# Fitting a minibinder to an AttH domain

The target was an AttH domain-containing protein from Comamonadaceae.

Target sequence: MTPRRHAIQTAAFLLAGLSPWAPALAATEGAFYPPAKPRRLVFPRDYGAHPEYRTEWWYLTGWLGQGPSAIGFQLTFFRSRTQHAMDNPSRLAPQQLLFAHAALAVAKQDVFLHANRAGRLSGTSLRAETADTNVQFEDWHLRRVQRAAAEVYEGRFAGEGFSMSFQASTQRPVILRGQDGLSQKGPQADQASYYYSRAPLRLNARVQLGQQTQVLEGQAWLDHEWSSQLLMPGAVGWDWLGINLLDGGTLMAFQIRNNKSEPLHAHVDARDRDGLPAKGWHGLRWQPRGSWRSKSLIEYPIPMDLVVGGQRFSLVPLMLAQEVDARASTGGFYWEGAVSLMQGERLLGHGYLELTGYGAPLRL

Starting minibinder: MEKKYYIVKFEFIFDGQQYMDLTEGDFLNKEEAIEFFLEQIKDNSGIPFFKLLMQFSPEEIRERAEIIEVD

Structure prediction before any mutation:
């Protein structure tokens, strides 16, 4: 099997710090790209771009409004460092690519809207600054600003028939994932990424759908991750969850599955309102309760439950049809959707569920 | 030479999804800018996103692309 080096195939819309293509790529590209090694993250510098690493993304999700009129959204900027062909003397060989994806889930209308962008980091209109989060693709952006005691993430995206601008603020400390921001992804030391989250974020947004404009409030979640890492052998996909809890805490969980749908790796990182490790989610198991078939003829394990110490929690989608077509980037389809975390009739929080590798096995 | 800054944008729809490809840089004129854009698509056609652009002929891209001169 001949490895193929397509930098954007591996991570354009992937969450939880895992790339489905990472093991195959790292085996062929480790000497060119630096591995993620233990080091202390330093802010504001590490809020910015890390152009020496193979992949990097800023991923922001949010839940706006209440009840049946709620809107879920996702905005991702993905940066990829290319390998320049040694025998190509062309000034045309780009060093850095920038991709962007945005989606709106509008449950009341049963509509899933999205748009994609790609380009070369080279100047004024396309950039990812290194000093702080300031990523721009023409009129789309995500940037961090300090406003007195609060940090604010400002963003904008648009597509045909929709646009959104937002502010997402926090006074909470950064949530460092893994070991002080170094998130191990497999059995080899270099199968790691630098990873932090900002959650919960207080969200205010202006959403335009056609000619109608709504001003909505809600909560958001930011992940920022960069790496040159590989996914462990035998993995076919993962399930990932990020929930802002009503008590002010957060729940992040994921599992990596093999071709028999057995977990190869599982992780839970729950935090209280002060960002300290929270008890009560240890031993979390994923338990599918059914199947939903997409227009792409892929069966997803929706509804999905979580089981913790004999207690059952349900992940209730804002709407069912939240499948992402990532054939142009990562080579397949996955489900990326706004969900509510429920215990019986009790709402515990809102967030996003990501289900990958159900259509075709990830290439390892 | 007096190069100027150009932005080349090409928008398209594939399988119901909206896409934009963009490049920018210093070029002598619009013709050099669009030639650069077309060559980069070809040189990067191994990347899935840019492979989608190969469905369009160079002539169609020249006709539909927006080329913006920025001082």
């Amino acid at each position: 099997m001949t490895p193929r080096r397509h930098a954007i195939q591996t991570a354009a819309f992937l969450l939880a710090g895992l790339s489905p293509w990472a093991p195959a790529l790292a085996a062929t590209e480790g000497a060119f790209y630096p591995p993620a090694k233990p080091r202390r993250l330093v802010f504001p510098r590490d809020y910015g771009a890390h152009p020496e690493y193979r992949t990097e993304w800023w991923y922001l999700t949010g839940w706006l409004g209440q009840g049946p009129s709620a809107i879920g959204f996702q905005l991702t900027f993905f940066r990829s460092r290319t390998q320049h062909a040694m025998d190509n003397p062309s000034r045309l060989a780009p060093q850095q690519l920038l991709f962007a994806h945005a989606a709106l889930a509008v449950a009341k209308q049963d509509v899933f809207l999205h748009a994609n962008r790609a380009g070369r980091l080279s100047g004024t209109s396309l950039r990812a600054e290194t000093a702080d989060t300031n990523v721009q693709f023409e009129d789309w952006h995500l940037r961090r600003v300090q406003r007195a005691a609060a940090e604010v993430y400002e963003g904008r995206f648009a597509g045909e028939g929709f646009s959104m601008s937002f502010q997402a603020s926090t006074q909470r400390p950064v949530i460092l994932r893994g070991q002080d921001g170094l998130s191990q992804k497999g059995p080899q030391a270099d199968q790691a990424s630098y990873y932090y989250s900002r959650a919960p974020l207080r969200l205010n947004a202006r959403v335009q759908l056609g000619q109608q404009t709504q001003v909505l409030e809600g909560q958001a979640w930011l992940d920022h991750e960069w790496s040159s890492q590989l996914l462990m052998p035998g993995a076919v996909g993962w399930d990932w969850l990020g929930i802002n809890l009503l008590d002010g805490g957060t729940l992040m969980a994921f599992q990596i599955r093999n071709n028999k749908s057995e977990p190869l790796h599982a992780h839970v990182d729950a935090r209280d309102r002060d960002g300290l490790p929270a008890k009560g989610w240890h031993g979390l198991r994923w338990q599918p309760r059914g199947s939903w078939r997409s227009k792409s003829l892929i069966e997803y394990p929706i509804p999905m439950d979580l089981v913790v110490g004999g207690q059952r929690f349900s992940l209730v989608p804002l709407m069912l049809a939240q499948e992402v077509d990532a054939r142009a980037s990562t080579g397949g389809f996955y489900w990326e959707g706004a969900v509510s975390l429920m215990q019986g009739e009790r709402l515990l929080g809102h967030g996003y569920l990501e289900l990958t590798g159900y259509g075709a096995p990830l290439r390892l | 030479m007096e190069k100027k800054y150009y932005i080349v944008k090409f928008e398209f729809i594939f399988d119901g999804q909206q896409y934009m490809d963009l490049t920018e840089g210093d070029f002598l004129n619009k013709e050099e800018a669009i030639e650069f854009f077309l060559e980069q698509i070809k040189d990067n056609s191994g990347i899935p996103f840019f492979k989608l652009l190969m469905q369009f002929s160079p002539e169609e891209i020249r006709e539909r692309a927006e080329i913006i001169e920025v001082d």

All structures here were computed, and every shift in binding reflects a prediction rather than a measurement.

## The second strand and first helix

The first step, F27W, appeared neutral for predicted binding. This position on the binder's second strand made no lasting contact with the target as either phenylalanine or tryptophan, so the larger ring apparently had nothing to offer.

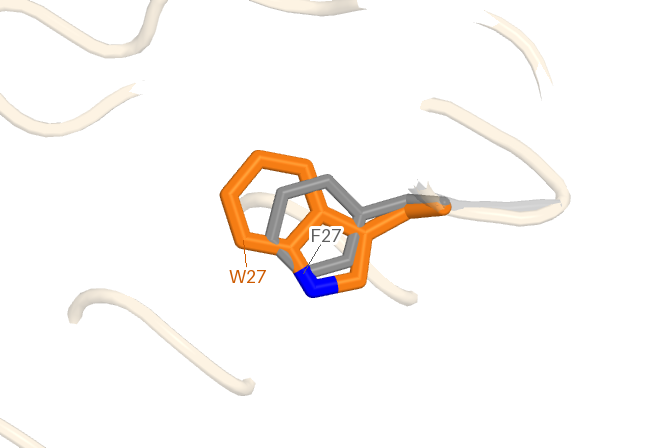
F27W with the old binder laid onto the new pose, in the close-up colours of gray for the old side chain, orange for the new and blue for target residues, none of which is near enough to draw here. Dashes in these pictures mark polar contacts in a single prediction; the description keeps to bonds found in a majority of the models.

The I41L variant was predicted to engage the target about as strongly as the baseline, still the starting design. Both of these similar side chains only grazed target R120 from the binder's first helix, and I41 stayed.

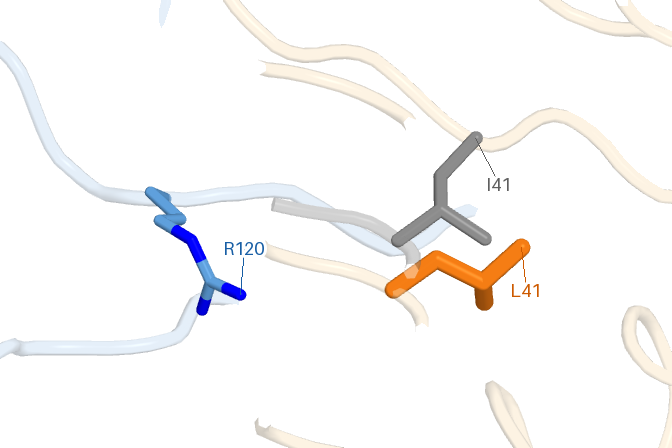
I41L beside target R120.

With N44L, recognition of the target was expected to improve. Asparagine on the same helix had rested against target P94, while leucine reached both P94 and L97. A nonpolar side chain probably suited this greasy patch better than an amide, which prefers hydrogen-bonding partners.

Other contacts shifted too. Binder F27 and the backbone of D26 picked up target R91, while binder F50 left target L97 and R120, and binder Q17 lost a hydrogen bond to target D325. N44L entered the baseline.

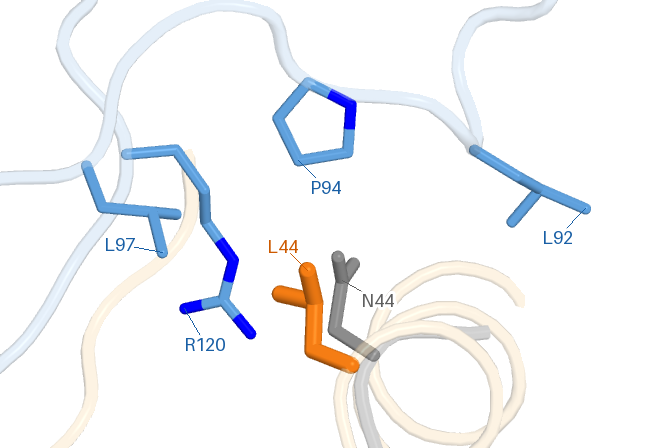
N44L with target L92, P94, L97 and R120.

## Along the target's H114 to R120 stretch

In the model, Y19W appeared to compromise binding. Tyrosine on the binder's second strand lay against target N116, and tryptophan kept that contact while adding target A328. However, binder D26 and Q40 lost hydrogen bonds to target R91, and binder F49 lost touch with target R117. The bulkier ring may have nudged the binder out of position, and Y19 was retained.

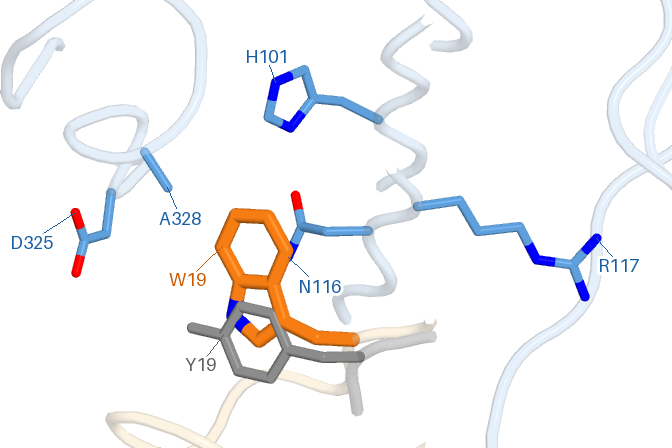
Y19W with target H101, N116, R117, D325 and A328.

The Q17R variant engaged the target less strongly than the baseline in the prediction. On the same strand, glutamine and arginine each hydrogen-bonded to target H114 and leaned on H114 and D325. Arginine formed no salt bridge with that aspartate, despite their opposite charges. Farther away, binder Q40 lost its bond to the backbone of target R91, but the local contacts did not explain the decline. Q17 stayed.

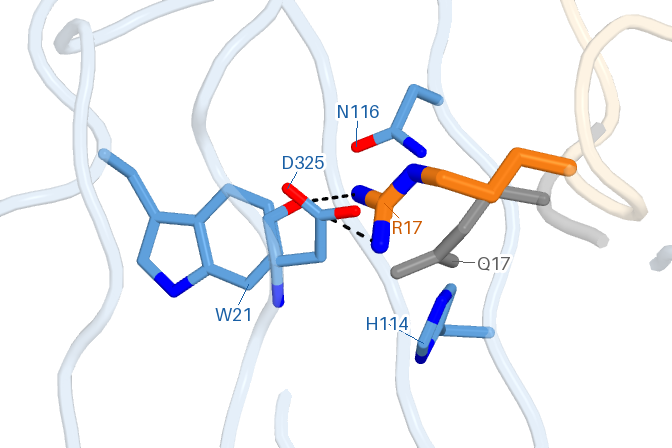
Q17R with target W21, H114, N116 and D325.

With F49L, predicted recognition deteriorated sharply. From the binder's second helix, phenylalanine nestled among target F99, R117, A118 and A328, with a backbone hydrogen bond to A328. Leucine kept all of this except the R117 contact, and elsewhere binder E24 lost a hydrogen bond to target T124. The site seemed to need the particular size and flat shape of phenylalanine, so the change was dropped.

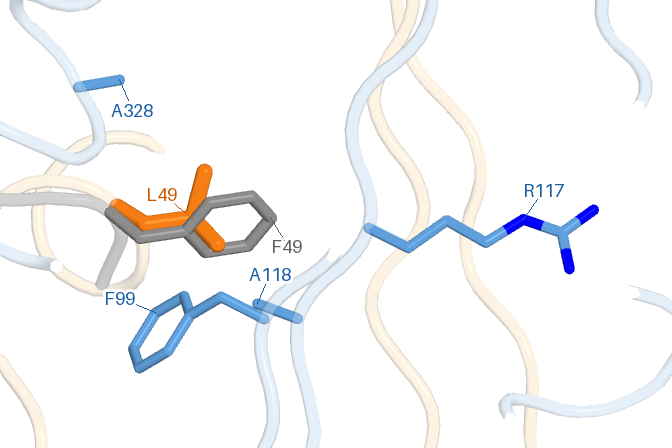
F49L with target F99, R117, A118 and A328.

D21L appeared to boost modelled binding. Aspartate on the binder's second strand had formed a salt bridge with target R120, whereas leucine settled against target A118. Binder L22 and T23 also lost contacts with R120, while binder F36 gained one and binder P48 reached target S329.

Charged groups pay a price for shedding water, so nonpolar packing may have been worth more here than the ion pair. D21L joined N44L in the baseline.

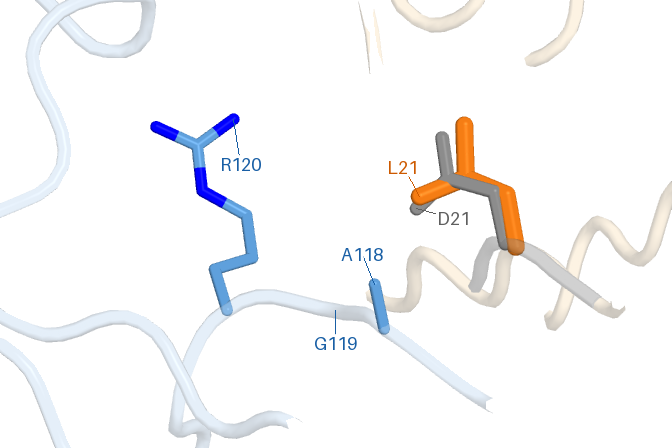
D21L with target A118, G119 and R120.

## The third helix

The E63K variant was computed to bind about as strongly as the baseline. Neither glutamate nor lysine on the binder's third helix kept any contact with the target, which probably explains why reversing the charge mattered so little. E63 remained.

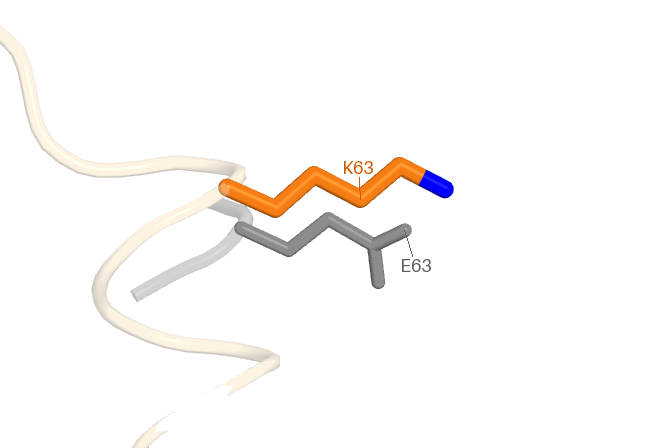
E63K, with no target residue close enough to draw.

## Either side of target A118

With L22F, recognition was expected to continue essentially unaltered. Leucine on the binder's second strand sat against target L126, F137 and E138, and its backbone hydrogen-bonded to that of target A118. Phenylalanine preserved all this and added target S125, although binder Q17 lost its hydrogen bond to target H114 and its packing against D325. The patch seemed to accept either large hydrophobic side chain, and leucine stayed.

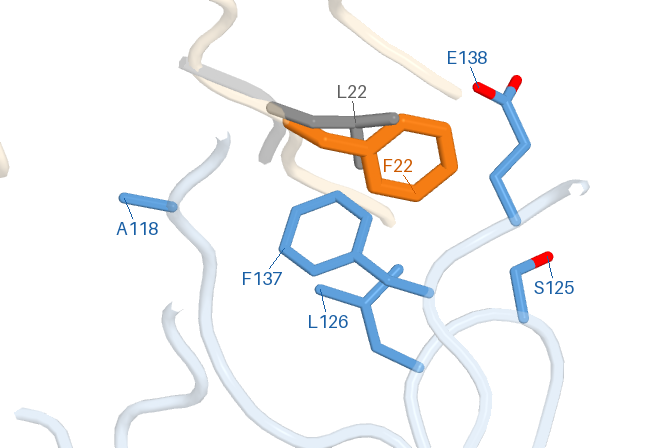
L22F with target A118, S125, L126, F137 and E138.

L22P appeared to compromise predicted binding severely. Leucine had supplied both side-chain packing and a backbone link to target A118, but the proline variant could not be placed reliably, leaving its contacts unknown. Proline lacks a backbone NH and fits poorly within strands, so it plausibly disrupted the pairing between binder and target. It was discarded.

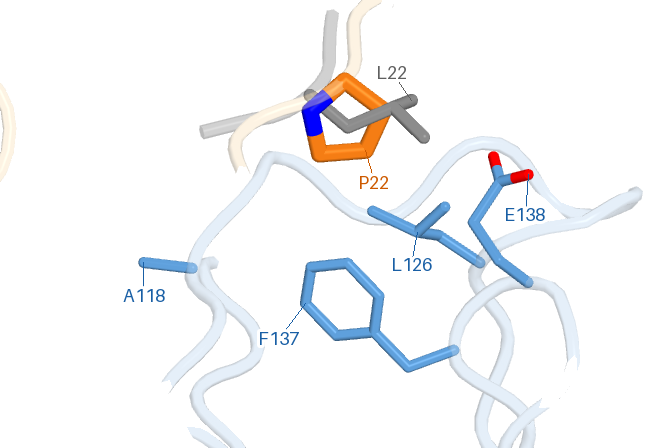
L22P with target A118, L126, F137 and E138.

The F49Y variant was predicted to engage the target far less strongly than the baseline. Binder F49 was by then surrounded by target F99, N116, R117 and A118, and tyrosine yielded no trustworthy binding arrangement to compare. Its only addition is a hydroxyl, which may have found neither room nor a hydrogen-bonding partner. Together with F49L, this suggested a site closely fitted to phenylalanine, which was kept.

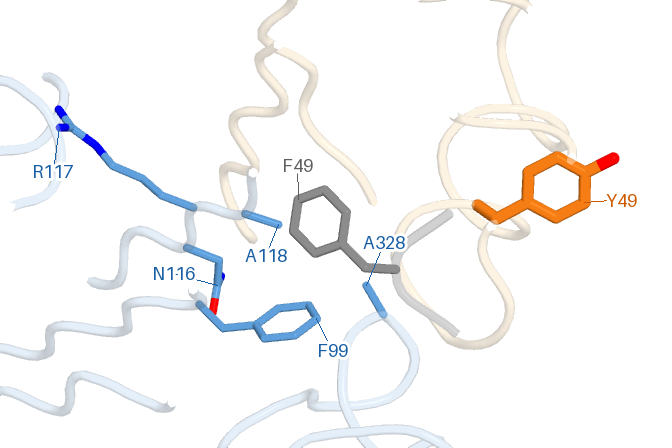
The F49Y variant laid onto the earlier design's pose, with target F99, N116, R117, A118 and A328.

## The loop facing target D325

With D15N, recognition was predicted to improve. Aspartate in this binder loop had made a salt bridge with target R327, but it also sat near the negative charge of target D325. Asparagine gave up the bridge and hydrogen-bonded to D325 instead. Turning a repulsion into a hydrogen bond, at almost the same side-chain size, probably outweighed the loss. D15N was carried into the baseline.

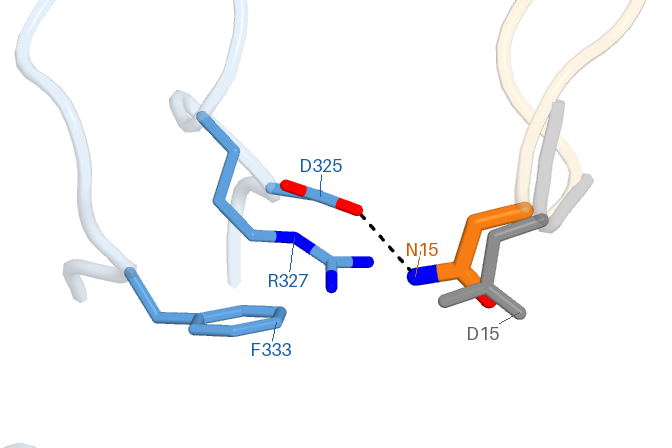
D15N with target D325, R327 and F333.

## Beside target L92 and N116

E39Y appeared neutral for computed binding. Glutamate on the binder's first helix had rested on target L92, while tyrosine merely brushed target S90. Binder D43 gained a hydrogen bond to target H84 and binder L44 regained contact with target L97, but binder Q40 lost its bond to target R120. These shifts may have cancelled out, and E39 stayed.

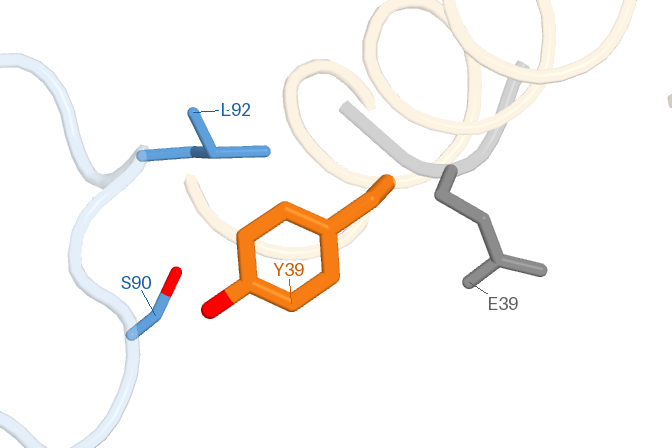
E39Y with target S90 and L92.

The Y19M variant was modelled as binding about as strongly as the baseline. Methionine lay against target N116 just as tyrosine had, and one hydrogen bond to N116 passed from binder Q18 to Q17. The position apparently needed no aromatic ring, though Y19W had suggested a limit on bulk. Y19 was kept.

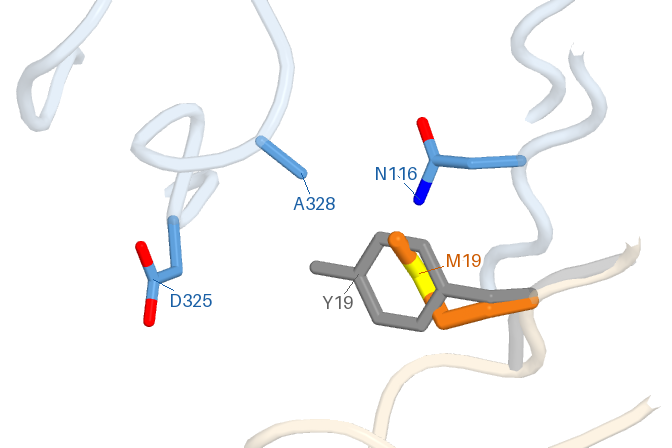
Y19M with target N116, D325 and A328.

## The resulting design

The best design combined D15N, D21L and N44L. It was predicted to bind far better than the starting minibinder, and its interface was modelled with confidence.

Final sequence: MEKKYYIVKFEFIFNGQQYMLLTEGDFLNKEEAIEFFLEQIKDLSGIPFFKLLMQFSPEEIRERAEIIEVD

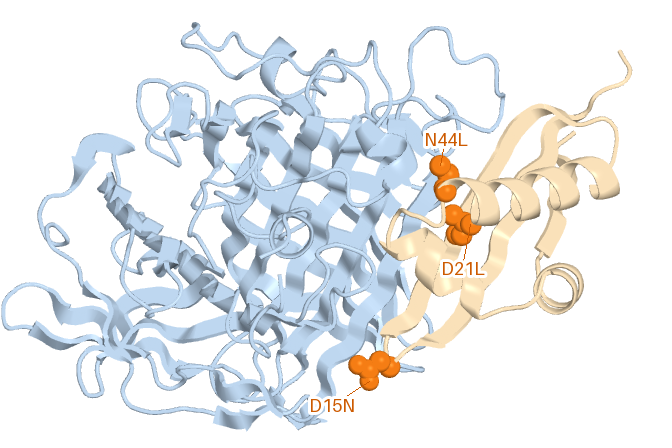
The final complex, with the target in pale blue, the binder in pale orange and the side chains that differ from the start as orange spheres.

## What this target wants

The predictions favored a binder strand paired with the target's, through backbone hydrogen bonds from binder Q18, M20 and L22 to target N116 and A118. Along that strand, they preferred glutamine to arginine at position 17, tyrosine or methionine at 19, leucine to aspartate at 21, and leucine or phenylalanine at 22. Binder E24 added hydrogen bonds around target S122 to L126, though no step varied it.

Beyond the strand, the models favored phenylalanine at binder position 49 against target F99, R117 and A118, leucine at 44 beside target P94, and a neutral amide at 15 facing target D325. Two of the gains came while giving up a salt bridge, so an ion pair alone was no reason to keep a residue.

The predictions argued most strongly against proline at binder position 22 and leucine or tyrosine at 49, and also against tryptophan at 19 and a negative charge at 15.